# A minibinder on the helical surface of a Cx9C domain protein

The surface this binder covers is mostly helical, with nonpolar side chains lying among polar and charged ones. It belongs to a Phytophthora protein, the IMS import disulfide relay-system CHCH-CHCH-like Cx9C domain-containing protein, and the sequence here may be just one domain of it. The binder has 66 residues and three helices. Every structure and effect below comes from comparing computed models, and none is measured.

Target sequence: MDDLPSCFTTVRFIQAIWDGDAKEEDVLALETNRHLSGMYRNLRSCDSRFNAMRERGDAEDAGVDPATLPVASQLYAEFITCAGGALCEKATTAWTTCVESVQTQNKSIRDCDHVKKLMERCMSSKTEDLLKGLQPQIYRPSAAP

Starting binder: SIKKALKRLLKFLEKVLKELEKAKKKVEENPDEDDLSEEDKFLYLFGNINSLKFFINFIIIIIINS

Structure prediction before any mutation:
């Protein structure tokens, strides 16, 4: 089995992170793209939250009673908050600050719509950058640094 | 295998997406927040639907290429 081009090495690295097998030398294979390498490192701080979602899905697929498992939407909320802090710190902080205000100051849940949109726009942009890094032959950057 | 594990994760995320979309619809249809359950309020506040859709597409692309 021959080694794949660097774009497939990137895909295999992401797969290894999600299996918990990623090692420092595997990270070095991505350093030729410093922007994407930084985003991968920041997002790795959320591995436990990502793994909690994967483990919840595995348990449900194996027939474990859902009532005995963590609430799926809560696991997603914890992951997206962590990922938001890793990829979009300022927008995520504004969003979580607003949510806290709703919970403590009797504000409307609609009062956070604007900051939620800002966080979503930033996350969509950062997620698109990650997708382009994983699929270089499909998602070629329009301008090389 | 990683492909099978990713498909299980995708199933989990699609269930969450359905819950988020249902809660968003309830909030949009009910101007009086006192009629909303705490779960619906939570899902609306933390409902990053567009980010979840992009993440689901991310998983699909990995599955196709693995």
């Amino acid at each position: 089995m021959d080694d794949l081009p660097s774009c497939f090495t990137t895909v295999r690295f992401i797969q290894a992170i999600w299996d918990g097998d990623a090692k420092e030398e595997d990270v070095l294979a991505l350093e030729t793209n410093r922007h994407l390498s930084g985003m991968y490192r920041n997002l790795r701080s959320c591995d436990s939250r990502f793994n909690a979602m994967r483990e919840r899905g595995d348990a449900e697929d194996a027939g474990v009673d859902p009532a005995t498992l963590p609430v799926a939407s809560q696991l997603y909320a914890e992951f997206i908050t962590c990922a938001g802090g890793a990829l979009c710190e300022k927008a995520t902080t504004a969003w979580t600050t607003c949510v806290e205000s709703v919970q403590t100051q009797n504000k409307s849940i609609r009062d956070c719509d604007h900051v939620k949109k800002l966080m979503e726009r930033c996350m969509s942009s950062k997620t698109e950058d990650l997708l382009k890094g994983l699929q270089p032959q499909i998602y070629r950057p329009s301008a090389a640094p | 295998s990683i492909k099978k594990a990713l498909k299980r994760l995708l199933k989990f995320l699609e269930k969450v997406l359905k819950e988020l979309e249902k809660a968003k619809k309830k909030v949009e249809e009910n101007p009086d927040e006192d009629d909303l359950s705490e779960e619906d309020k939570f899902l609306y506040l933390f409902g990053n639907i567009n980010s979840l859709k992009f993440f689901i597409n991310f998983i699909i692309i990995i599955i196709i290429n693995s």

Each trial alters the binder in the best design so far and is judged against that design.

## Contacts across the binder

Is it deleterious to predicted binding to put alanine in place of Lys15 and methionine in place of Phe55? No, it is advantageous, and both changes stay. In helix 1, Ala15 gives up a salt bridge to the target's Glu60. In helix 3, Met55 meets the target's Phe79, where phenylalanine met Phe50. Flexible methionine may fit this nonpolar patch better, though the trial cannot divide the credit.

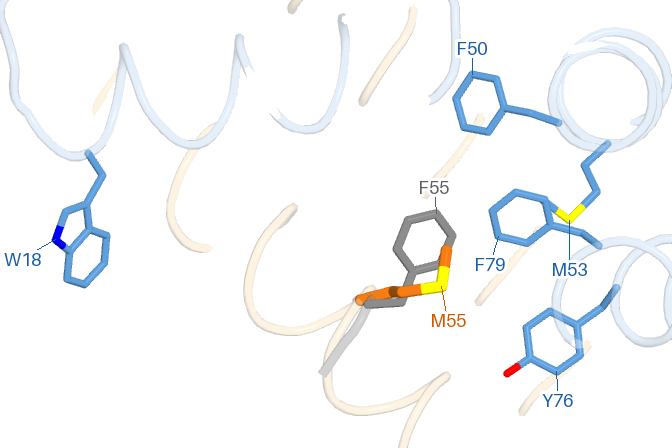
Methionine in place of Phe55 near the target's Phe50, Tyr76 and Phe79, with the old side chain gray, the new one orange and target residues blue. The close-ups each come from a single predicted structure, whose polar contacts are dashed; some don't hold up in repeat predictions, and the text doesn't count them.

What verdict describes the predicted effect of phenylalanine in place of Val27 with aspartate in place of Glu33? Decline, and a steep one. The model can no longer place the binder reliably. Val27, in helix 1, touched the target's Ile109, while Glu33, in a loop, hydrogen-bonded to its Ser108 and formed a salt bridge with its Arg110. The ring may crowd this corner, or the shorter acid may fall short of its partners.

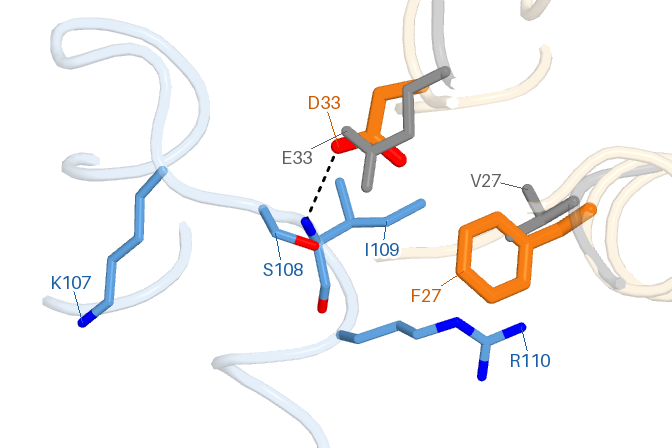
Aspartate in place of Glu33 and phenylalanine in place of Val27, with the target's Ser108, Ile109 and Arg110.

With glutamate in place of Lys4 and aspartate in place of Asn50, is the binder a weaker or stronger predicted partner? Apparently neither, so neither change is kept. Lys4, in helix 1, only grazed the target. In helix 3, Asp50 trades a hydrogen bond to the target's Glu120 for a close approach of like charges, which sounds costly but brings no clear penalty in this pair.

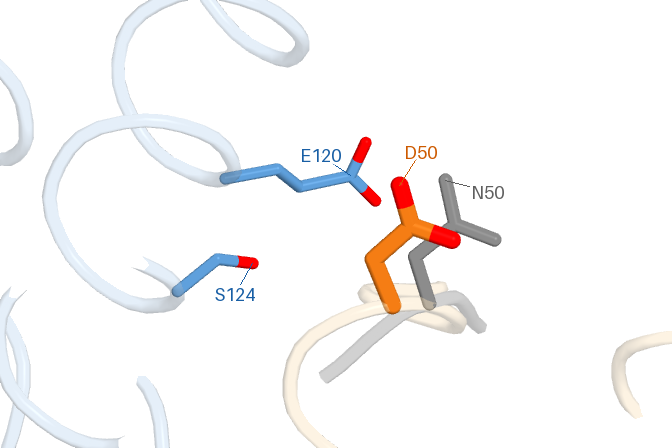
Aspartate in place of Asn50, with the target's Glu120 and Ser124.

## The middle of helix 1

Does tyrosine in place of Val16 enhance modelled binding? No, it reduces it sharply. Valine nestles against the target's Ala72, Ser73 and Tyr76. Tyrosine keeps only the last two, and the binder's Phe12 loses the target's Arg56. The ring is probably too large for this spot.

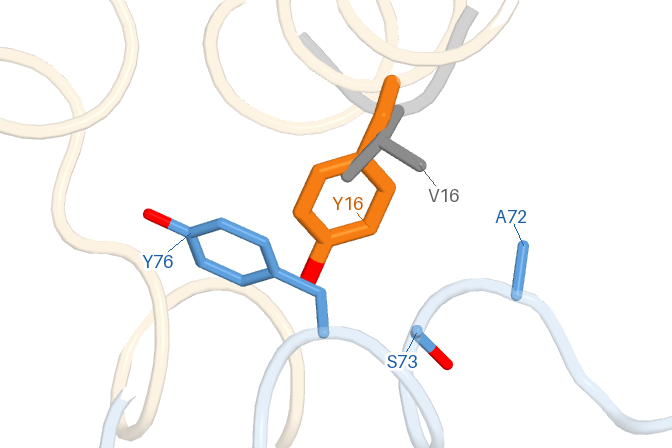
Tyrosine in place of Val16, with the target's Ala72, Ser73 and Tyr76.

Would isoleucine in place of Leu9 and tyrosine in place of Phe12 be a step backward? Yes, predicted binding worsens greatly. Ile9 exchanges the target's Leu4 for Met53. Tyr12 gains a hydrogen bond to the backbone of the target's Ala72 but leaves Gly57, and the binder's Leu20 loses the target's Tyr76. Helix 1 may sit less well, despite the new hydrogen bond.

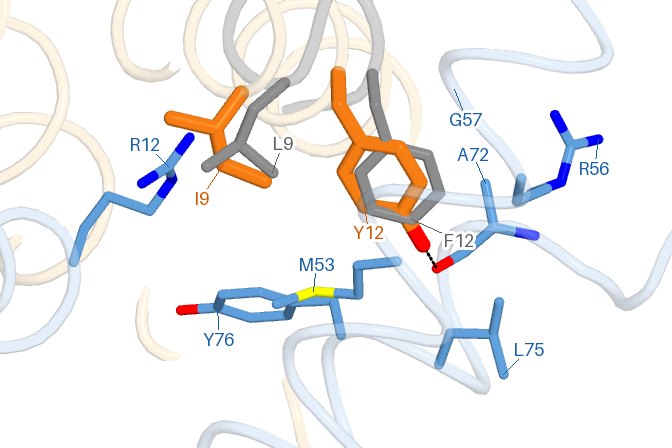
Tyrosine in place of Phe12 and isoleucine in place of Leu9, with the target's Met53, Arg56, Gly57 and Ala72.

With phenylalanine in place of Leu20, is the binder expected to hold the target as well as before? Yes, and even better, so Phe20 is carried forward. Leucine touched only the target's Tyr76, whereas the ring also reaches Ser73. Broader coverage plausibly outweighs the hydrogen bonds lost at the binder's Asn48 and Asn50.

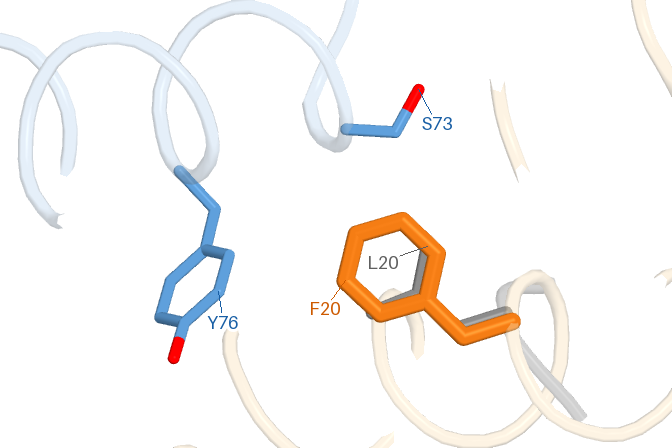
Phenylalanine in place of Leu20, with the target's Ser73 and Tyr76.

Is glutamine in place of Val16 deleterious to predicted binding? Yes, it is. Glutamine keeps the target's Ala72 and hydrogen-bonds to the backbone of Ser73, but lets go of Tyr76. Together with the tyrosine trial, this suggests a site suited to a compact nonpolar side chain.

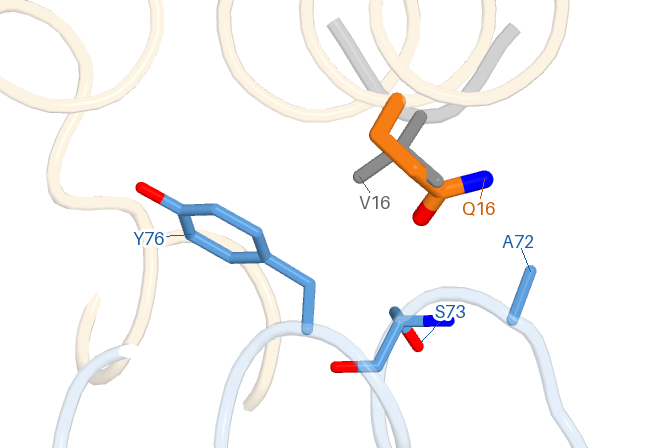
Glutamine in place of Val16, with the target's Ala72, Ser73 and Tyr76.

## Helix 2 and its partners

What follows in the model from threonine in place of Ser1 and methionine in place of Leu43? Decline, by a wide margin. Neither residue at position 1 makes lasting contact, and Met43, in helix 2, rests against the target's Ser73, which leucine only brushed. These small differences do not explain the result.

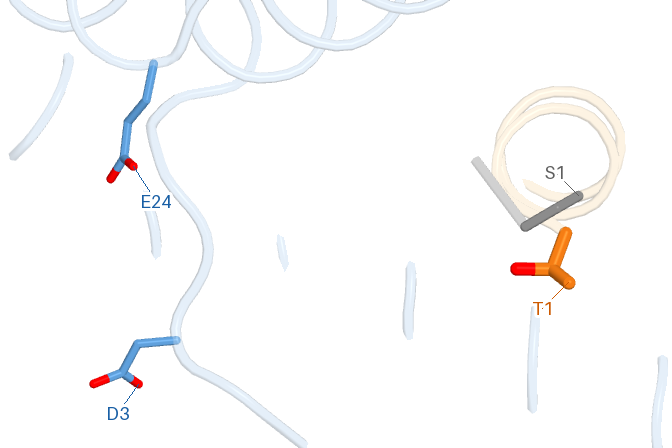
Threonine in place of Ser1, with the target's Asp3 and Glu24.

Does isoleucine in place of Tyr44 make a weaker or stronger predicted partner? Neither, it appears, and tyrosine stays. Isoleucine gives up the hydrogen bond to the target's Asp113 but retains contact with Ile109 and a backbone hydrogen bond to Lys116. The hydroxyl may be dispensable, or renewed hydrogen bonds between the binder's Asn50 and the target's Glu120 may compensate.

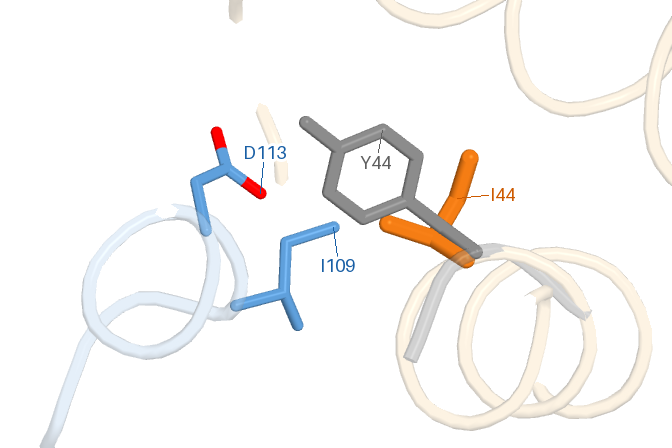
Isoleucine in place of Tyr44, with the target's Ile109 and Asp113.

Do isoleucine in place of Phe12 and tryptophan in place of Leu36 enhance predicted binding? No, they reduce it. Ile12 keeps the target's Gly57 but loses Met53, Arg56 and Ala72, perhaps for lack of reach. Trp36, in the loop before helix 2, settles against the target's Ile109 and Arg110, while the binder's Val27 loses both. Either change could be responsible.

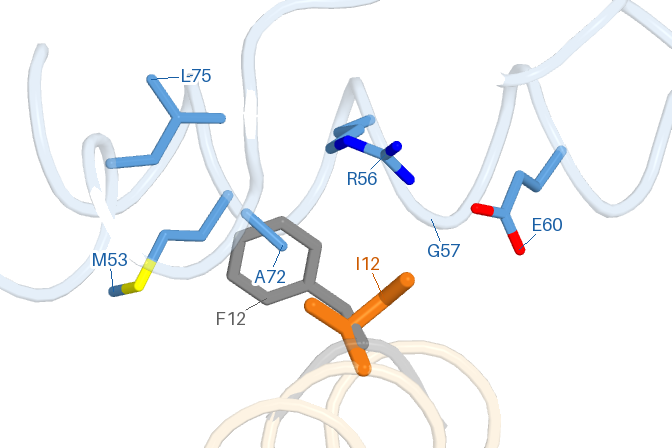
Isoleucine in place of Phe12, with the target's Met53, Arg56, Gly57 and Ala72.

Would alanine in place of Val16 and tryptophan in place of Phe46 set the binder back? Yes, modelled binding worsens considerably. The binder shifts on the target, and Ala16 retains only the target's Tyr76. Phe46, in helix 2, lay against the target's Ala77, Trp95 and Val99; tryptophan leaves Ala77 and spreads toward Thr96, Glu100 and Gln103. One side chain may be too small, the other too large, or both.

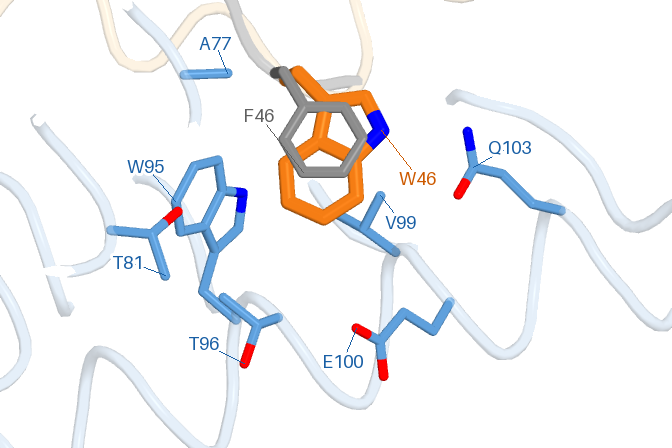
Tryptophan in place of Phe46, with the target's Ala77, Trp95, Val99, Glu100 and Gln103.

## Helix 3 and the other helices

With methionine in place of Phe12 and tyrosine in place of Ser51, does the predicted hold remain as good? Yes, and it improves, so both changes are kept. Met12 preserves contact with the target's Met53, Arg56 and Ala72. In helix 3, serine scarcely reached the target, but Tyr51 lies against its Ile80, Met123 and Ser124 and hydrogen-bonds to Thr127. Filling that space is an attractive explanation, although neither change is tested alone.

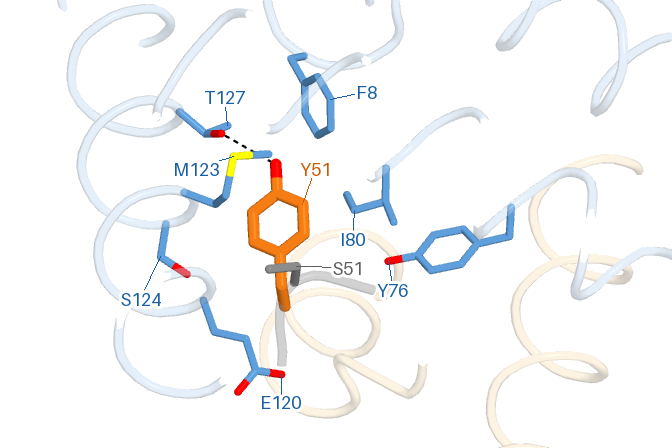
Tyrosine in place of Ser51, with the target's Ile80, Met123, Ser124 and Thr127.

Are asparagine in place of Lys41 and arginine in place of Phe46 deleterious to predicted binding? Yes, severely. No dependable arrangement of the complex emerges. Lys41, in helix 2, leaned on the target's Ile109, which shorter asparagine may miss. Arginine would bring a charge to the target's nonpolar Ala77, Trp95 and Val99, the likelier problem on chemical grounds.

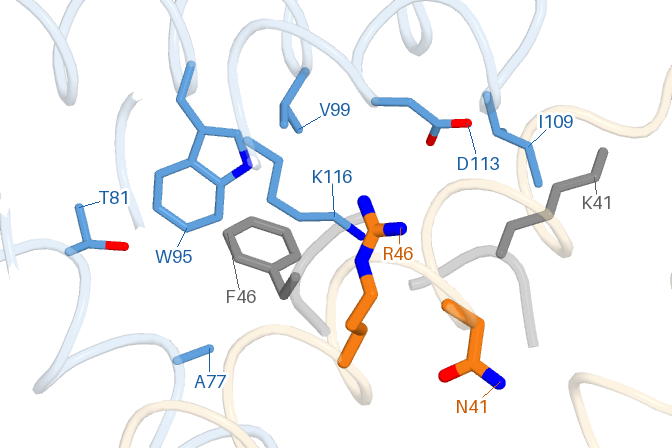
Arginine in place of Phe46 and asparagine in place of Lys41, overlaid on the earlier design's pose, with the target's Ala77, Trp95, Val99 and Ile109.

What verdict sums up the computed effect of phenylalanine in place of Met12 with alanine in place of Leu52? Decline. The restored ring touches the target's Met53 and Ala72 but misses Arg56. In helix 3, Ala52 hardly reaches the target's Tyr76, which leucine covered, and the binder's Asn48 loses that tyrosine too. Uncovering Tyr76 may be the cost, but the change at position 12 could contribute.

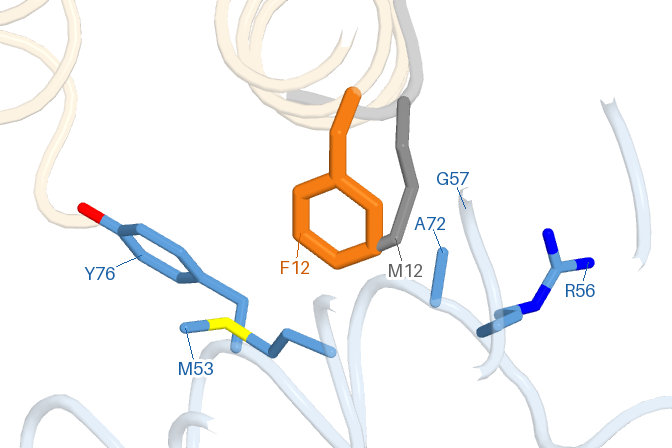
Phenylalanine in place of Met12, with the target's Met53, Arg56, Ala72 and Tyr76.

Is the predicted partnership weaker or stronger with phenylalanine in place of Leu6 and isoleucine in place of Asn50? Apparently neither, and the pair is set aside. In helix 1, position 6 swaps the target's Val11 for Phe50. Ile50 preserves the backbone hydrogen bond to the target's Glu120, which needs no particular side chain. As with aspartate earlier, position 50 looks tolerant.

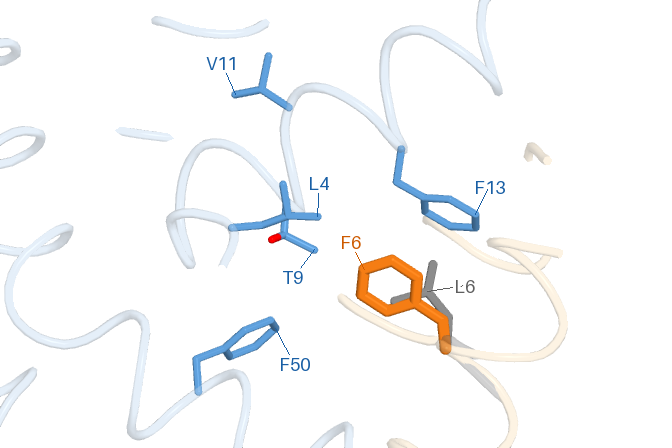
Phenylalanine in place of Leu6, with the target's Leu4, Val11 and Phe50.

Do glutamine in place of Leu43 and tryptophan in place of Phe58 enhance expected binding? No, it is essentially unaltered, and neither is adopted. Gln43 hydrogen-bonds to the target's Ser73, and Trp58, in helix 3, adds the target's Thr127 to its contact with Leu131. The binder's Met55 meanwhile loses the target's Tyr76, which may offset these additions.

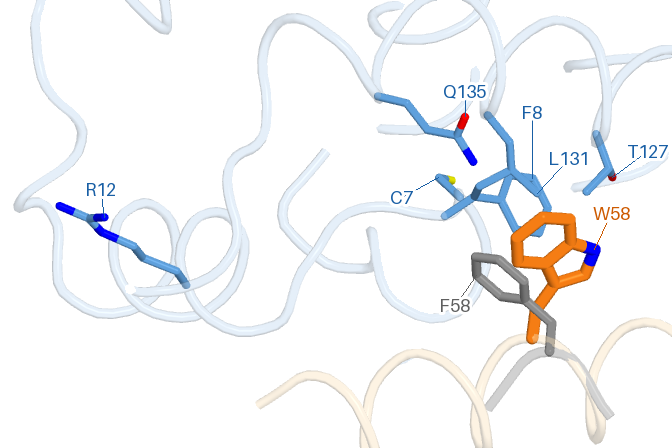
Tryptophan in place of Phe58, with the target's Thr127 and Leu131.

## The whole interface

The best design overall carries Met12, Ala15, Phe20, Tyr51 and Met55. Its interface is modelled with confidence, and its predicted binding is far better than that of the starting binder.

Final binder: SIKKALKRLLKMLEAVLKEFEKAKKKVEENPDEDDLSEEDKFLYLFGNINYLKFMINFIIIIIINS

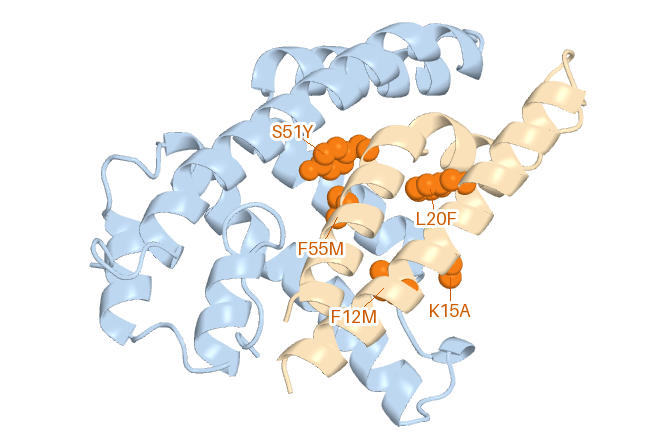
The final complex, with the target pale blue, the binder pale orange and the side chains that differ from the start as orange spheres.

The predictions favor surrounding the target's Tyr76 with nonpolar binder side chains: compact valine at 16, phenylalanine at 20, leucine at 52 and methionine at 55. Single changes support the choices at 16 and 20; the other two rest on paired changes. Also as a pair, they favor methionine at binder position 12, against the target's Met53, Arg56 and Ala72, and tyrosine at 51, reaching its Ile80, Met123 and Thr127.

In helix 2, the models favor keeping the binder's Phe46 against the target's Trp95 and Val99, beside the untested Leu45. They also favor keeping the binder's Val27 and Glu33 at the target's Ser108, Ile109 and Arg110. Binder positions 44 and 50 appear more forgiving.

The predictions argue against bulky or polar side chains at binder position 16 and, less directly, against extra bulk or charge at 46. They give no reason to trade close nonpolar contact for an added hydrogen bond.